# Side-chain chemistry of a minibinder against a bS18 acetyltransferase

This site asks a small helical binder to cover a chemically mixed surface. Aliphatic side chains on the target's strands lie among hydroxyls and charged groups, while the surrounding helices and loops present aromatic rings. The problem is to bury nonpolar surface without stripping polar groups of water and leaving them unpartnered.

The target is [ribosomal protein bS18]-alanine N-acetyltransferase from Lactobacillaceae, or possibly one domain of it. All structures and effects described here come from computation, not from experiment.

Target sequence: MKYKYRQPVNANEVYNIADVAYHGSPWSSDVFHHDLANEHASYLVLTVDEQPIGFVAGTLIIDELSISNVAILPAFQRQHMAELLLKEWFSLFDDGIRVLLEVRAKNIAAQKLYIKLGFQEIAQRQSYYQHPIDDALIMEKIL

Starting binder: MEFTPREQRMIDHLIESYASFSLEEAQIDLAFARENYEYYKNLGKMPLPILPGPIMLRVHAVKVRALEIAIAEKRKGRLPDR

The two are predicted to dock like this:
């Protein structure tokens, strides 16, 4: 398998990945289109044998990088693909950048991944998520 | 809305970035930032377990405020309208 990283070719590419990965994209294709044109946005697509199978997106303001999307196609999940993608993406930023994300308190698998990548929990928002009700854990990594 | 000192520094930084926008570009971005703010404000009411949550709400609040200020300053002639 040949892994490559590149910028998205367009909004539809990342929309389609998110739509499959989340069983309904959290953002419309128009929102992705606008966000891709934003100078503060940073995207990276992971391809396997030329097939786009995942992406990460975030917003960098000064020294804080806030992750907005981490999506991997179901067929490629639990194969360390998110770890590979995030490591490559982090390598594109200067040392000292503060990376922030949220994750459901009940999503233990995602929390273990982020802890492995050097994130630490810094805050919690009670009952932030619905359906089901779950707390949001705010996690931080300093690059 | 109240912003922390850290968020205020982000707002000030974004205003400088938006100085290079035309008035029209800034207005388009403001409309989009407001839509995203409303999306994250209501995210906890949605049936889907989508990342992110509270952090992205504040990111979009910061963008909205910066664009509002930048647009106002452009209309007053204190920032360029490219």
């Amino acid at each position: 398998m040949k892994y490559k990283y590149r910028q998205p070719v367009n909004a539809n590419e990342v929309y389609n990945i998110a739509d499959v990965a989340y069983h309904g994209s959290p953002w419309s294709s128009d929102v992705f289109h606008h966000d891709l044109a934003n100078e503060h946005a940073s995207y990276l697509v992971l391809t396997v044998d030329e097939q786009p199978i995942g992406f990460v997106a975030g917003t960098l303001i000064i020294d804080e990088l806030s992750i907005s999307n981490v999506a991997i196609l179901p067929a490629f999940q639990r194969q360390h693909m998110a770890e590979l993608l995030l490591k490559e993406w982090f390598s594109l930023f200067d040392d000292g950048i503060r990376v922030l994300l949220e994750v459901r308190a009940k999503n233990i698998a995602a929390q273990k991944l982020y802890i492995k990548l050097g994130f630490q929990e810094i805050a919690q928002r009670q009952s932030y998520y619905q359906h089901p009700i779950d707390d949001a854990l705010i996690m931080e990594k300093i690059l | 809305m109240e912003f922390t000192p850290r968020e205020q520094r982000m707002i000030d930084h974004l205003i400088e970035s938006y100085a290079s926008f035309s008035l029209e570009e800034a207005q388009i971005d403001l409309a989009f930032a407001r839509e995203n703010y409303e999306y994250y404000k209501n995210l906890g009411k949605m049936p889907l377990p989508i990342l992110p949550g509270p952090i992205m709400l504040r990111v979009h609040a910061v963008k909205v405020r910066a664009l509002e200020i930048a647009i106002a300053e452009k209309r007053k002639g204190r920032l360029p309208d490219r």

Each variant is made from the running best, initially the starting binder, and compared with it. Edited residues always belong to the binder.

## 1. Asp29→Thr

Asp29→Thr, in helix 2, leaves predicted binding about the same. The aspartate rests against target His34 and hydrogen-bonds to it, whereas threonine finds no lasting partner. That bond seems to be worth little, perhaps because water can replace it. The starting binder remains the running best.

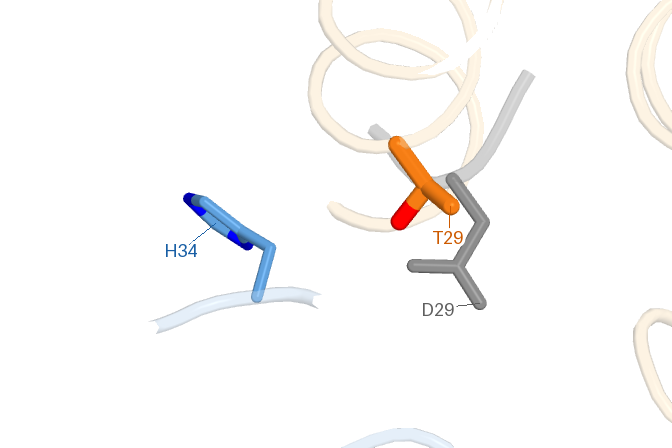
Asp29→Thr beside target His34, with the old side chain in gray, the new one in orange and the target's residues in blue. Only one of the repeated predictions is pictured each time, with dashes for its possible hydrogen bonds; the description keeps to bonds found in a majority of the models.

## 2. Asn36→Met

With Asn36→Met, further along helix 2, the modelled interface improves. Asparagine only grazes target Val31, but methionine packs against both Val31 and Trp27. A longer, flexible, nonpolar side chain probably suits this hydrophobic patch better than a short amide. Elsewhere, binder Arg6 gains a salt bridge to target Asp63, and binder Phe32 leaves target Asp30. Met36 is carried forward.

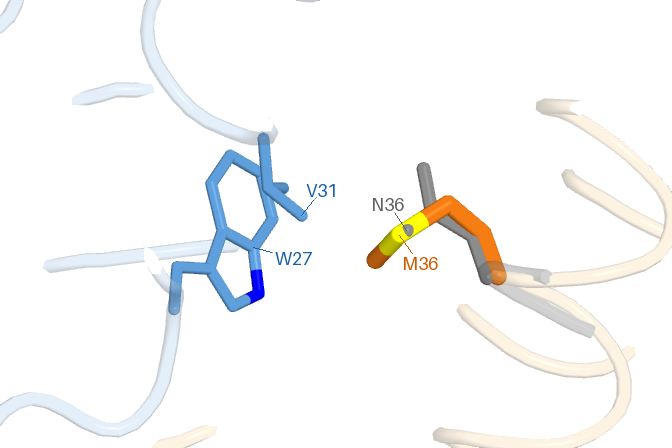
Asn36→Met with target Trp27 and Val31.

## 3. Lys63→Phe

Lys63→Phe, in helix 3, gives a far better predicted binder. Lysine makes only glancing contact with target Asn38 and Thr59, while phenylalanine sits against target His40, Thr59 and Ile61. The likely advantage is a broad ring that covers this surface without burying a charge. The gain comes despite some lost contacts, including the hydrogen bond from binder Ser17 to target Glu39. Phe63 joins the running best.

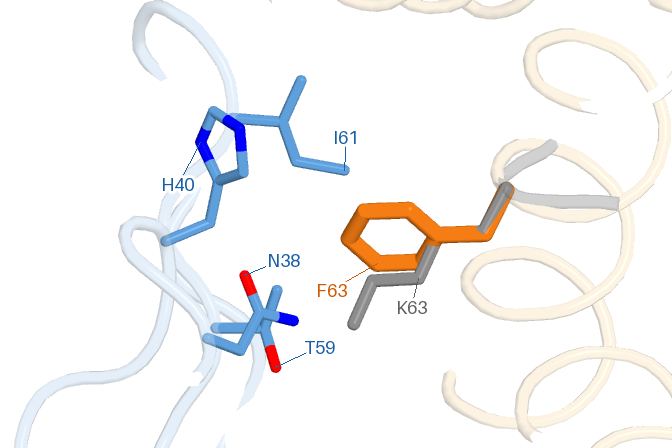
Lys63→Phe among target Asn38, His40, Thr59 and Ile61.

## 4. Pro49→Tyr

Pro49→Tyr, in the loop between helices 2 and 3, is predicted to weaken binding. Proline just brushes target Arg104, and tyrosine forms a backbone hydrogen bond to it, so the contacts do not explain the loss. One possibility is that proline's restricted backbone helps hold the loop in shape. Pro49 stays.

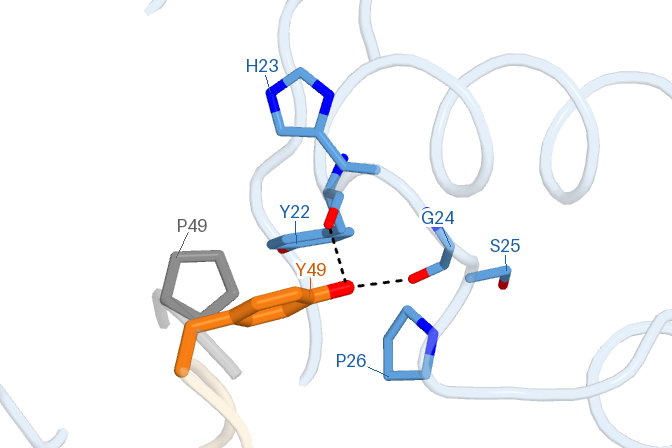
Pro49→Tyr with the target stretch from Tyr22 to Pro26.

## 5. Leu14→Ala

After Leu14→Ala in helix 1, the modelled interface deteriorates. Leucine lies against target His40 and Ile61, which binder Phe63 also covers, and alanine holds on to neither. A methyl group is presumably too short to fill this space, and a hydrogen bond gained between binder Ser17 and target His40 does not compensate. The edit is dropped.

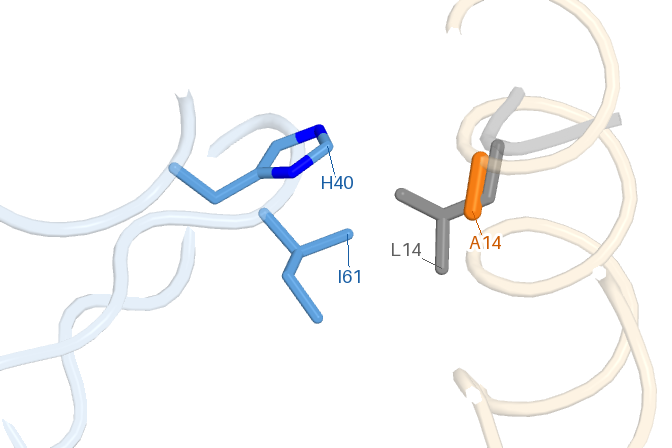
Leu14→Ala with target His40 and Ile61.

## 6. Met56→Lys

Met56→Lys, in helix 3, makes no clear difference to predicted binding. Methionine packs against target Ser66 and Ser68. Lysine keeps the Ser68 packing and adds hydrogen bonds to target Thr59, Ser66 and Ser68, plus one from its backbone to Glu102. These may only repay the cost of taking a charge out of water, along with the packing lost on target Leu101 and Thr59. Met56 is retained.

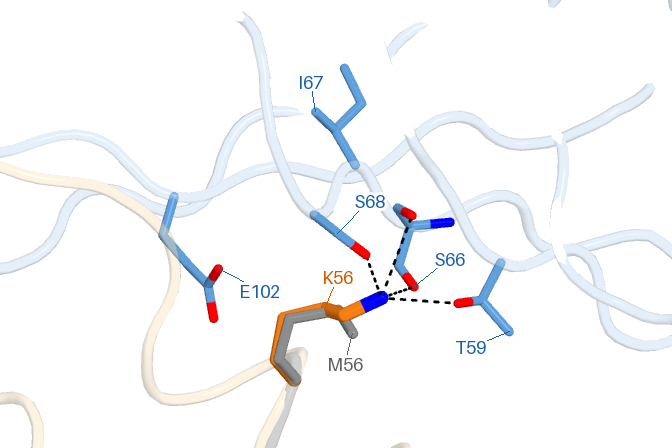
Met56→Lys with target Thr59, Ser66, Ile67, Ser68 and Glu102.

## 7. Lys45→His

The Lys45→His variant, altered at the end of helix 2, is about as likely to bind as the running best, by the model. Lysine's backbone hydrogen bond to target His131 gives way to a faint contact between histidine and target Gln130. That bond appears dispensable, but the edit offers no advantage and is not kept.

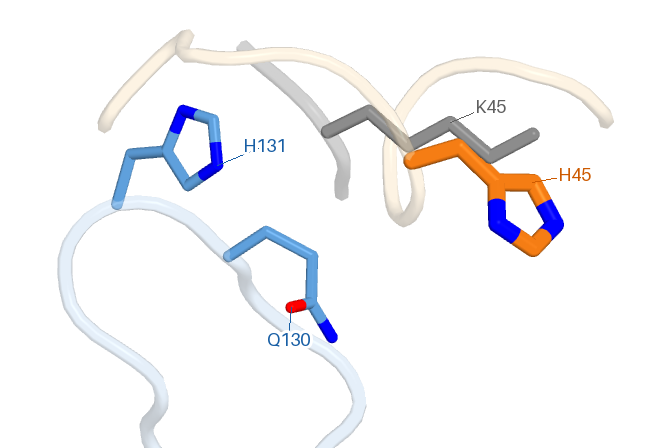
Lys45→His near target Gln130 and His131.

## 8. Tyr40→Ser

Tyr40→Ser shrinks a helix 2 side chain, and the modelled interface holds level. Tyrosine hydrogen-bonds to target Trp27 and, through its backbone, to Tyr128; serine scarcely reaches Tyr128. New packing by binder Leu48 on target Tyr22, and by binder Ile50 on target Val70 and Tyr114, may offset the loss. The running best keeps Tyr40.

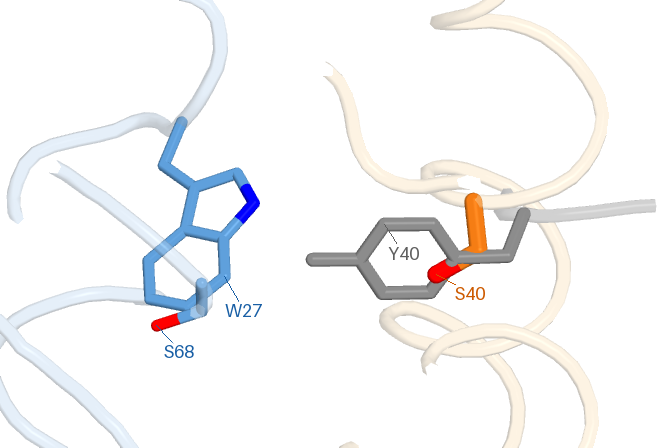
Tyr40→Ser with target Trp27 and Ser68.

## 9. Pro54→Val

Pro54→Val, near the start of helix 3, is predicted to strengthen binding. Both residues pack against target Glu102, Arg125 and Tyr128, but valine trades target Ala136 for Ile138 and adds a backbone hydrogen bond to Glu102. Proline has no amide hydrogen to donate, so replacing it plausibly lets the helix's first turn engage the glutamate more fully. Val54 is carried forward.

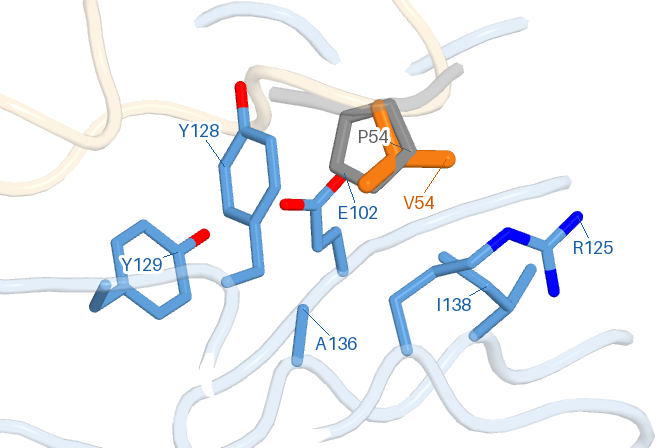
Pro54→Val with target Glu102, Arg125, Tyr128, Tyr129, Ala136 and Ile138.

## 10. Tyr39→Phe, Leu48→Pro and Val54→Leu

Together, Tyr39→Phe in helix 2, Leu48→Pro in the loop and Val54→Leu in helix 3 leave predicted binding essentially unchanged. Phe39 loses the hydrogen bond to the backbone of target Pro26 but lies against Pro26 and Trp27. Pro48, like leucine, hardly engages the target, and Leu54 keeps valine's partners. This variant alone cannot separate neutral edits from ones that cancel, and none is adopted.

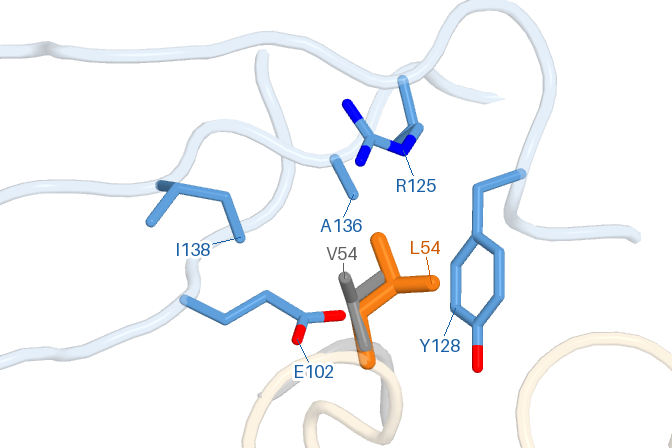
Val54→Leu with target Glu102, Arg125, Tyr128, Ala136 and Ile138.

## 11. Tyr39→Phe

On its own, Tyr39→Phe yields a comparable predicted binder. Removing the hydroxyl removes the hydrogen bond to the backbone of target Pro26, while the ring stays against target Trp27. The hydroxyl therefore seems to add little. Tyr39 remains in the running best.

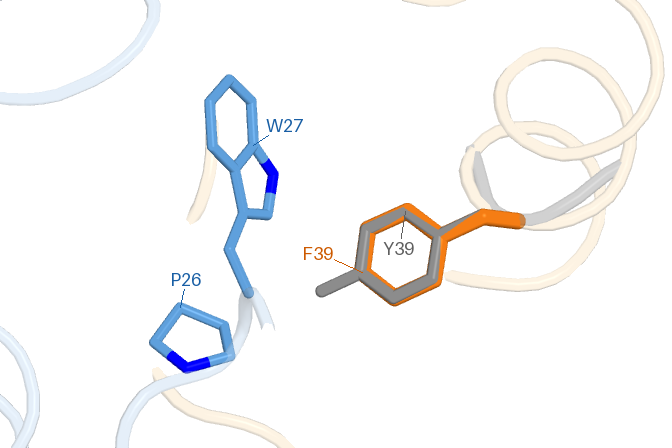
Tyr39→Phe beside target Pro26 and Trp27.

## 12. Arg6→Ser, Leu48→Asn and Ile50→Gly

Combining Arg6→Ser in helix 1 with Leu48→Asn and Ile50→Gly in the loop makes the design more likely to bind, by the model. Ser6 gives up salt bridges to target Asp63 and Glu64, but also removes a positive charge near target Arg98. Where leucine only skimmed the surface, Asn48 makes a backbone hydrogen bond to target Arg104 and packs against Tyr129. Gly50 lightly touches target Glu102, Arg104 and Tyr129, replacing an isoleucine with no stable contact.

Reduced repulsion or a better-seated loop could be responsible, but no single edit can be credited. All three are carried forward.

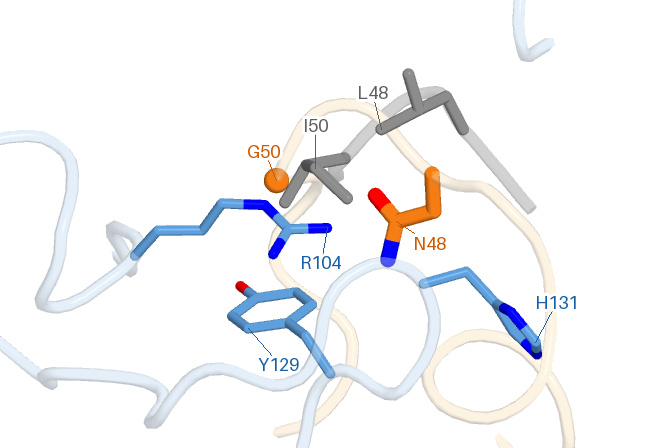
Leu48→Asn and Ile50→Gly with target Arg104, Tyr129 and His131.

## 13. Pro52→Lys

With Pro52→Lys, just before helix 3, the modelled interface deteriorates sharply. Proline nestles against target Ser68 and Glu102, whereas lysine settles on nothing. Binder Asn48 also loses target Arg104 and Tyr129, and binder Gly44 loses its backbone bond to target Gln130. This spread suggests that proline organizes the loop as well as supplying its own packing. Pro52 stays.

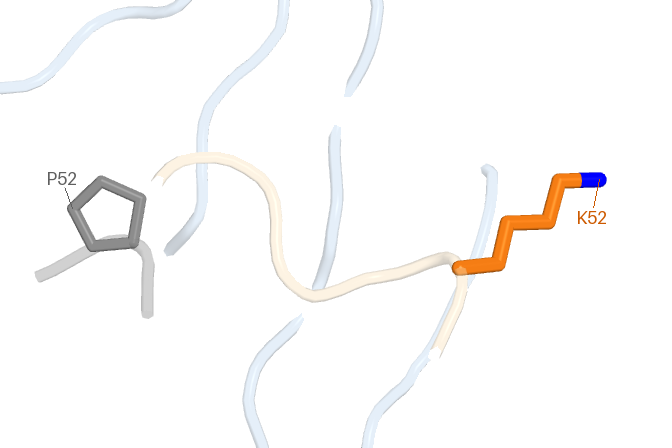
Pro52→Lys, with the old binder laid onto the new pose and no target residue near enough to draw.

## 14. Val59→Ala

Val59→Ala, in helix 3, produces a far poorer predicted binder. Valine presses against target Thr59, and alanine has no persistent contact. On either side, binder Ile55 loses its packing on target Glu102, and binder Phe63 on target His40. Positions 55, 59 and 63 share a helical face, so trimming the middle one probably unsettles a continuous nonpolar ridge. The edit is discarded.

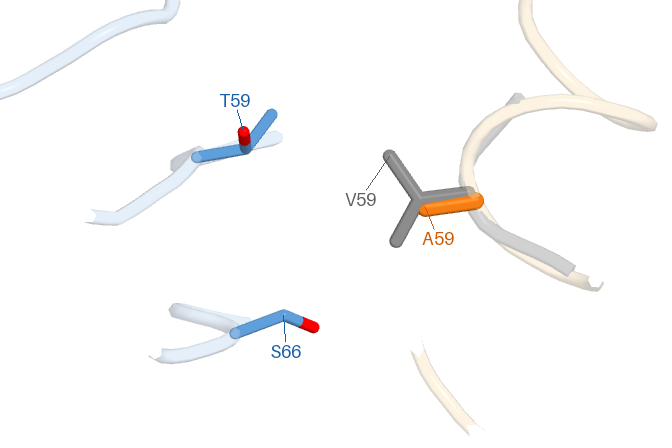
Val59→Ala with target Thr59 and Ser66.

## 15. Phe32→Tyr

Phe32→Tyr, in helix 2, is predicted neither to strengthen nor to weaken binding. Either ring lies against target Val31 and His34, and the added hydroxyl makes no new bond to the target. There appears to be room for it but no reward, and Phe32 is retained.

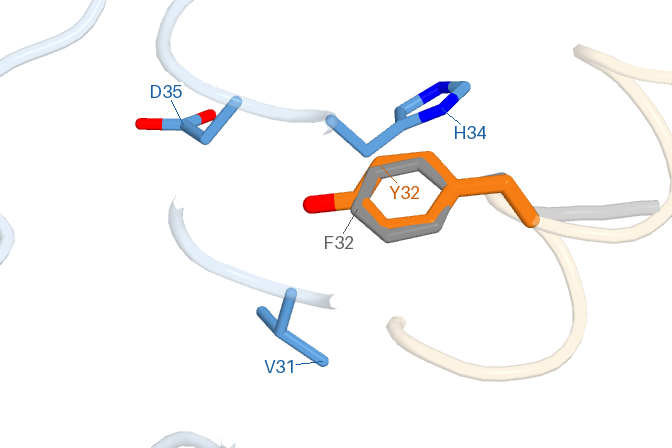
Phe32→Tyr with target Val31, His34 and Asp35.

## 16. Pro47→Gly

The loop edit Pro47→Gly leaves the modelled interface about as good as before. Proline's packing on target His131 fades to slight contact with Gln130 and His131. Binder Gly44 also loses its bond to target Gln130, and binder Pro49 its packing on target Tyr22. These contacts seem to matter little here, so not every loop proline is sensitive. The running best is unchanged.

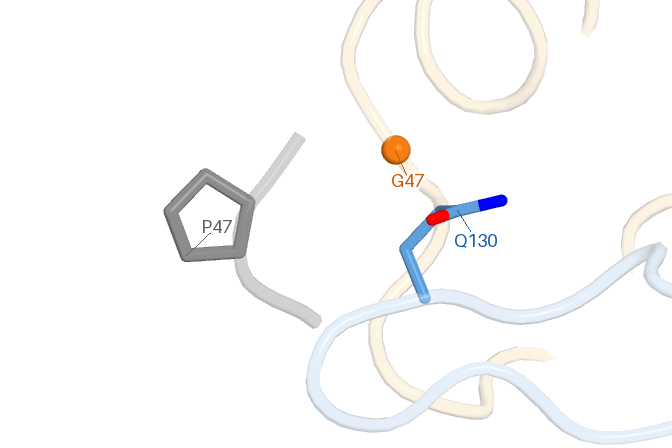
Pro47→Gly near target Gln130, with the old binder laid onto the new pose.

## 17. Val54→Ile

Val54→Ile, in helix 3, has no appreciable effect on predicted binding. Isoleucine preserves the backbone hydrogen bond to target Glu102 and the packing against Glu102, Arg125, Tyr128 and Ile138. Its extra carbon reaches no new partner, which may be why nothing is gained. Val54 stays.

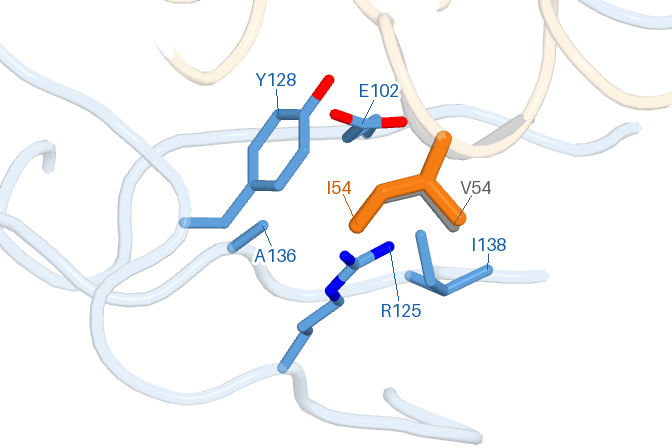
Val54→Ile with target Glu102, Arg125, Tyr128, Ala136 and Ile138.

## 18. Phe63→His

Phe63→His, in helix 3, makes the design less likely to bind, by the model. Phenylalanine's packing against target His40, Thr59 and Ile61 dwindles to marginal contact with those residues and Asn38. Histidine is aromatic, but smaller and more polar. Taken with the earlier lysine, this suggests that the patch favors nonpolar bulk. Phe63 is kept.

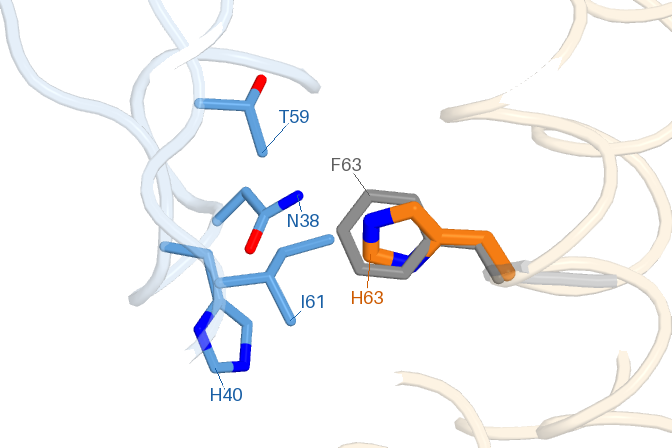
Phe63→His among target Asn38, His40, Thr59 and Ile61.

## 19. Val54→Leu

Made alone, Val54→Leu gives a predicted binder on a par with the running best. Leucine keeps valine's packing partners and its backbone bond to target Glu102. Since valine, isoleucine and leucine fare alike and proline fares worse, the backbone NH probably matters more than the branching. The edit is not adopted.

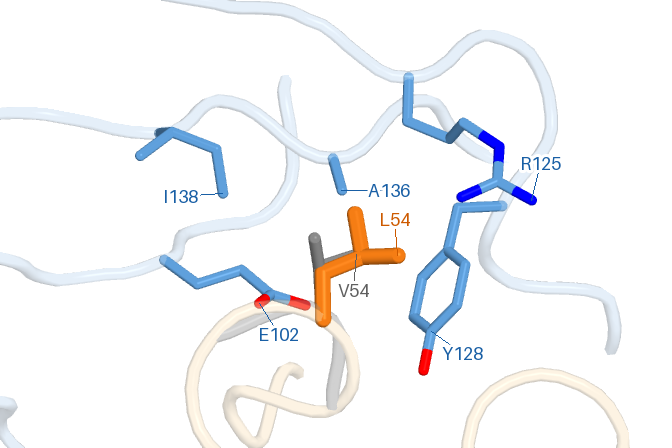
Val54→Leu alone, with target Glu102, Arg125, Tyr128, Ala136 and Ile138.

## The resulting design and what the target wants

The best design overall is variant 12, a far better predicted binder than the start, with a confidently modelled interface. It carries Arg6→Ser, Asn36→Met, Leu48→Asn, Ile50→Gly, Pro54→Val and Lys63→Phe.

Final binder: MEFTPSEQRMIDHLIESYASFSLEEAQIDLAFAREMYEYYKNLGKMPNPGLPGVIMLRVHAVFVRALEIAIAEKRKGRLPDR

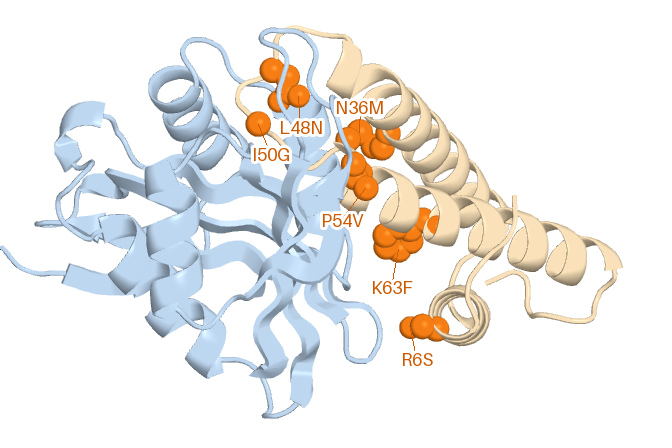
The whole final complex, with the target in pale blue, the binder in pale orange and the side chains that differ from the start as orange spheres.

The predictions favor well-filled nonpolar contact over target His40, Thr59 and Ile61, supplied by binder Leu14, Val59 and Phe63. They also favor a long nonpolar side chain such as methionine at binder position 36, against target Trp27 and Val31. At the start of helix 3, binder residues 53 to 55 offer backbone hydrogen bonds to target Glu102, and position 54 suits valine, isoleucine or leucine. Binder Ile55 covers target Leu100, Leu101 and Ile138, though no variant tests it.

In the binder's loop, the model prefers to keep Pro49 and especially Pro52, while Asn48 and Gly50 are supported only as a set with Ser6. Binder positions 29, 32, 39, 40, 45, 47 and 56 tolerate the replacements tried, and extra hydrogen bonds alone are a poor guide to predicted gain. The predictions argue against alanine at binder position 14 or 59, lysine or histidine at 63, proline at 54, tyrosine at 49 and lysine at 52.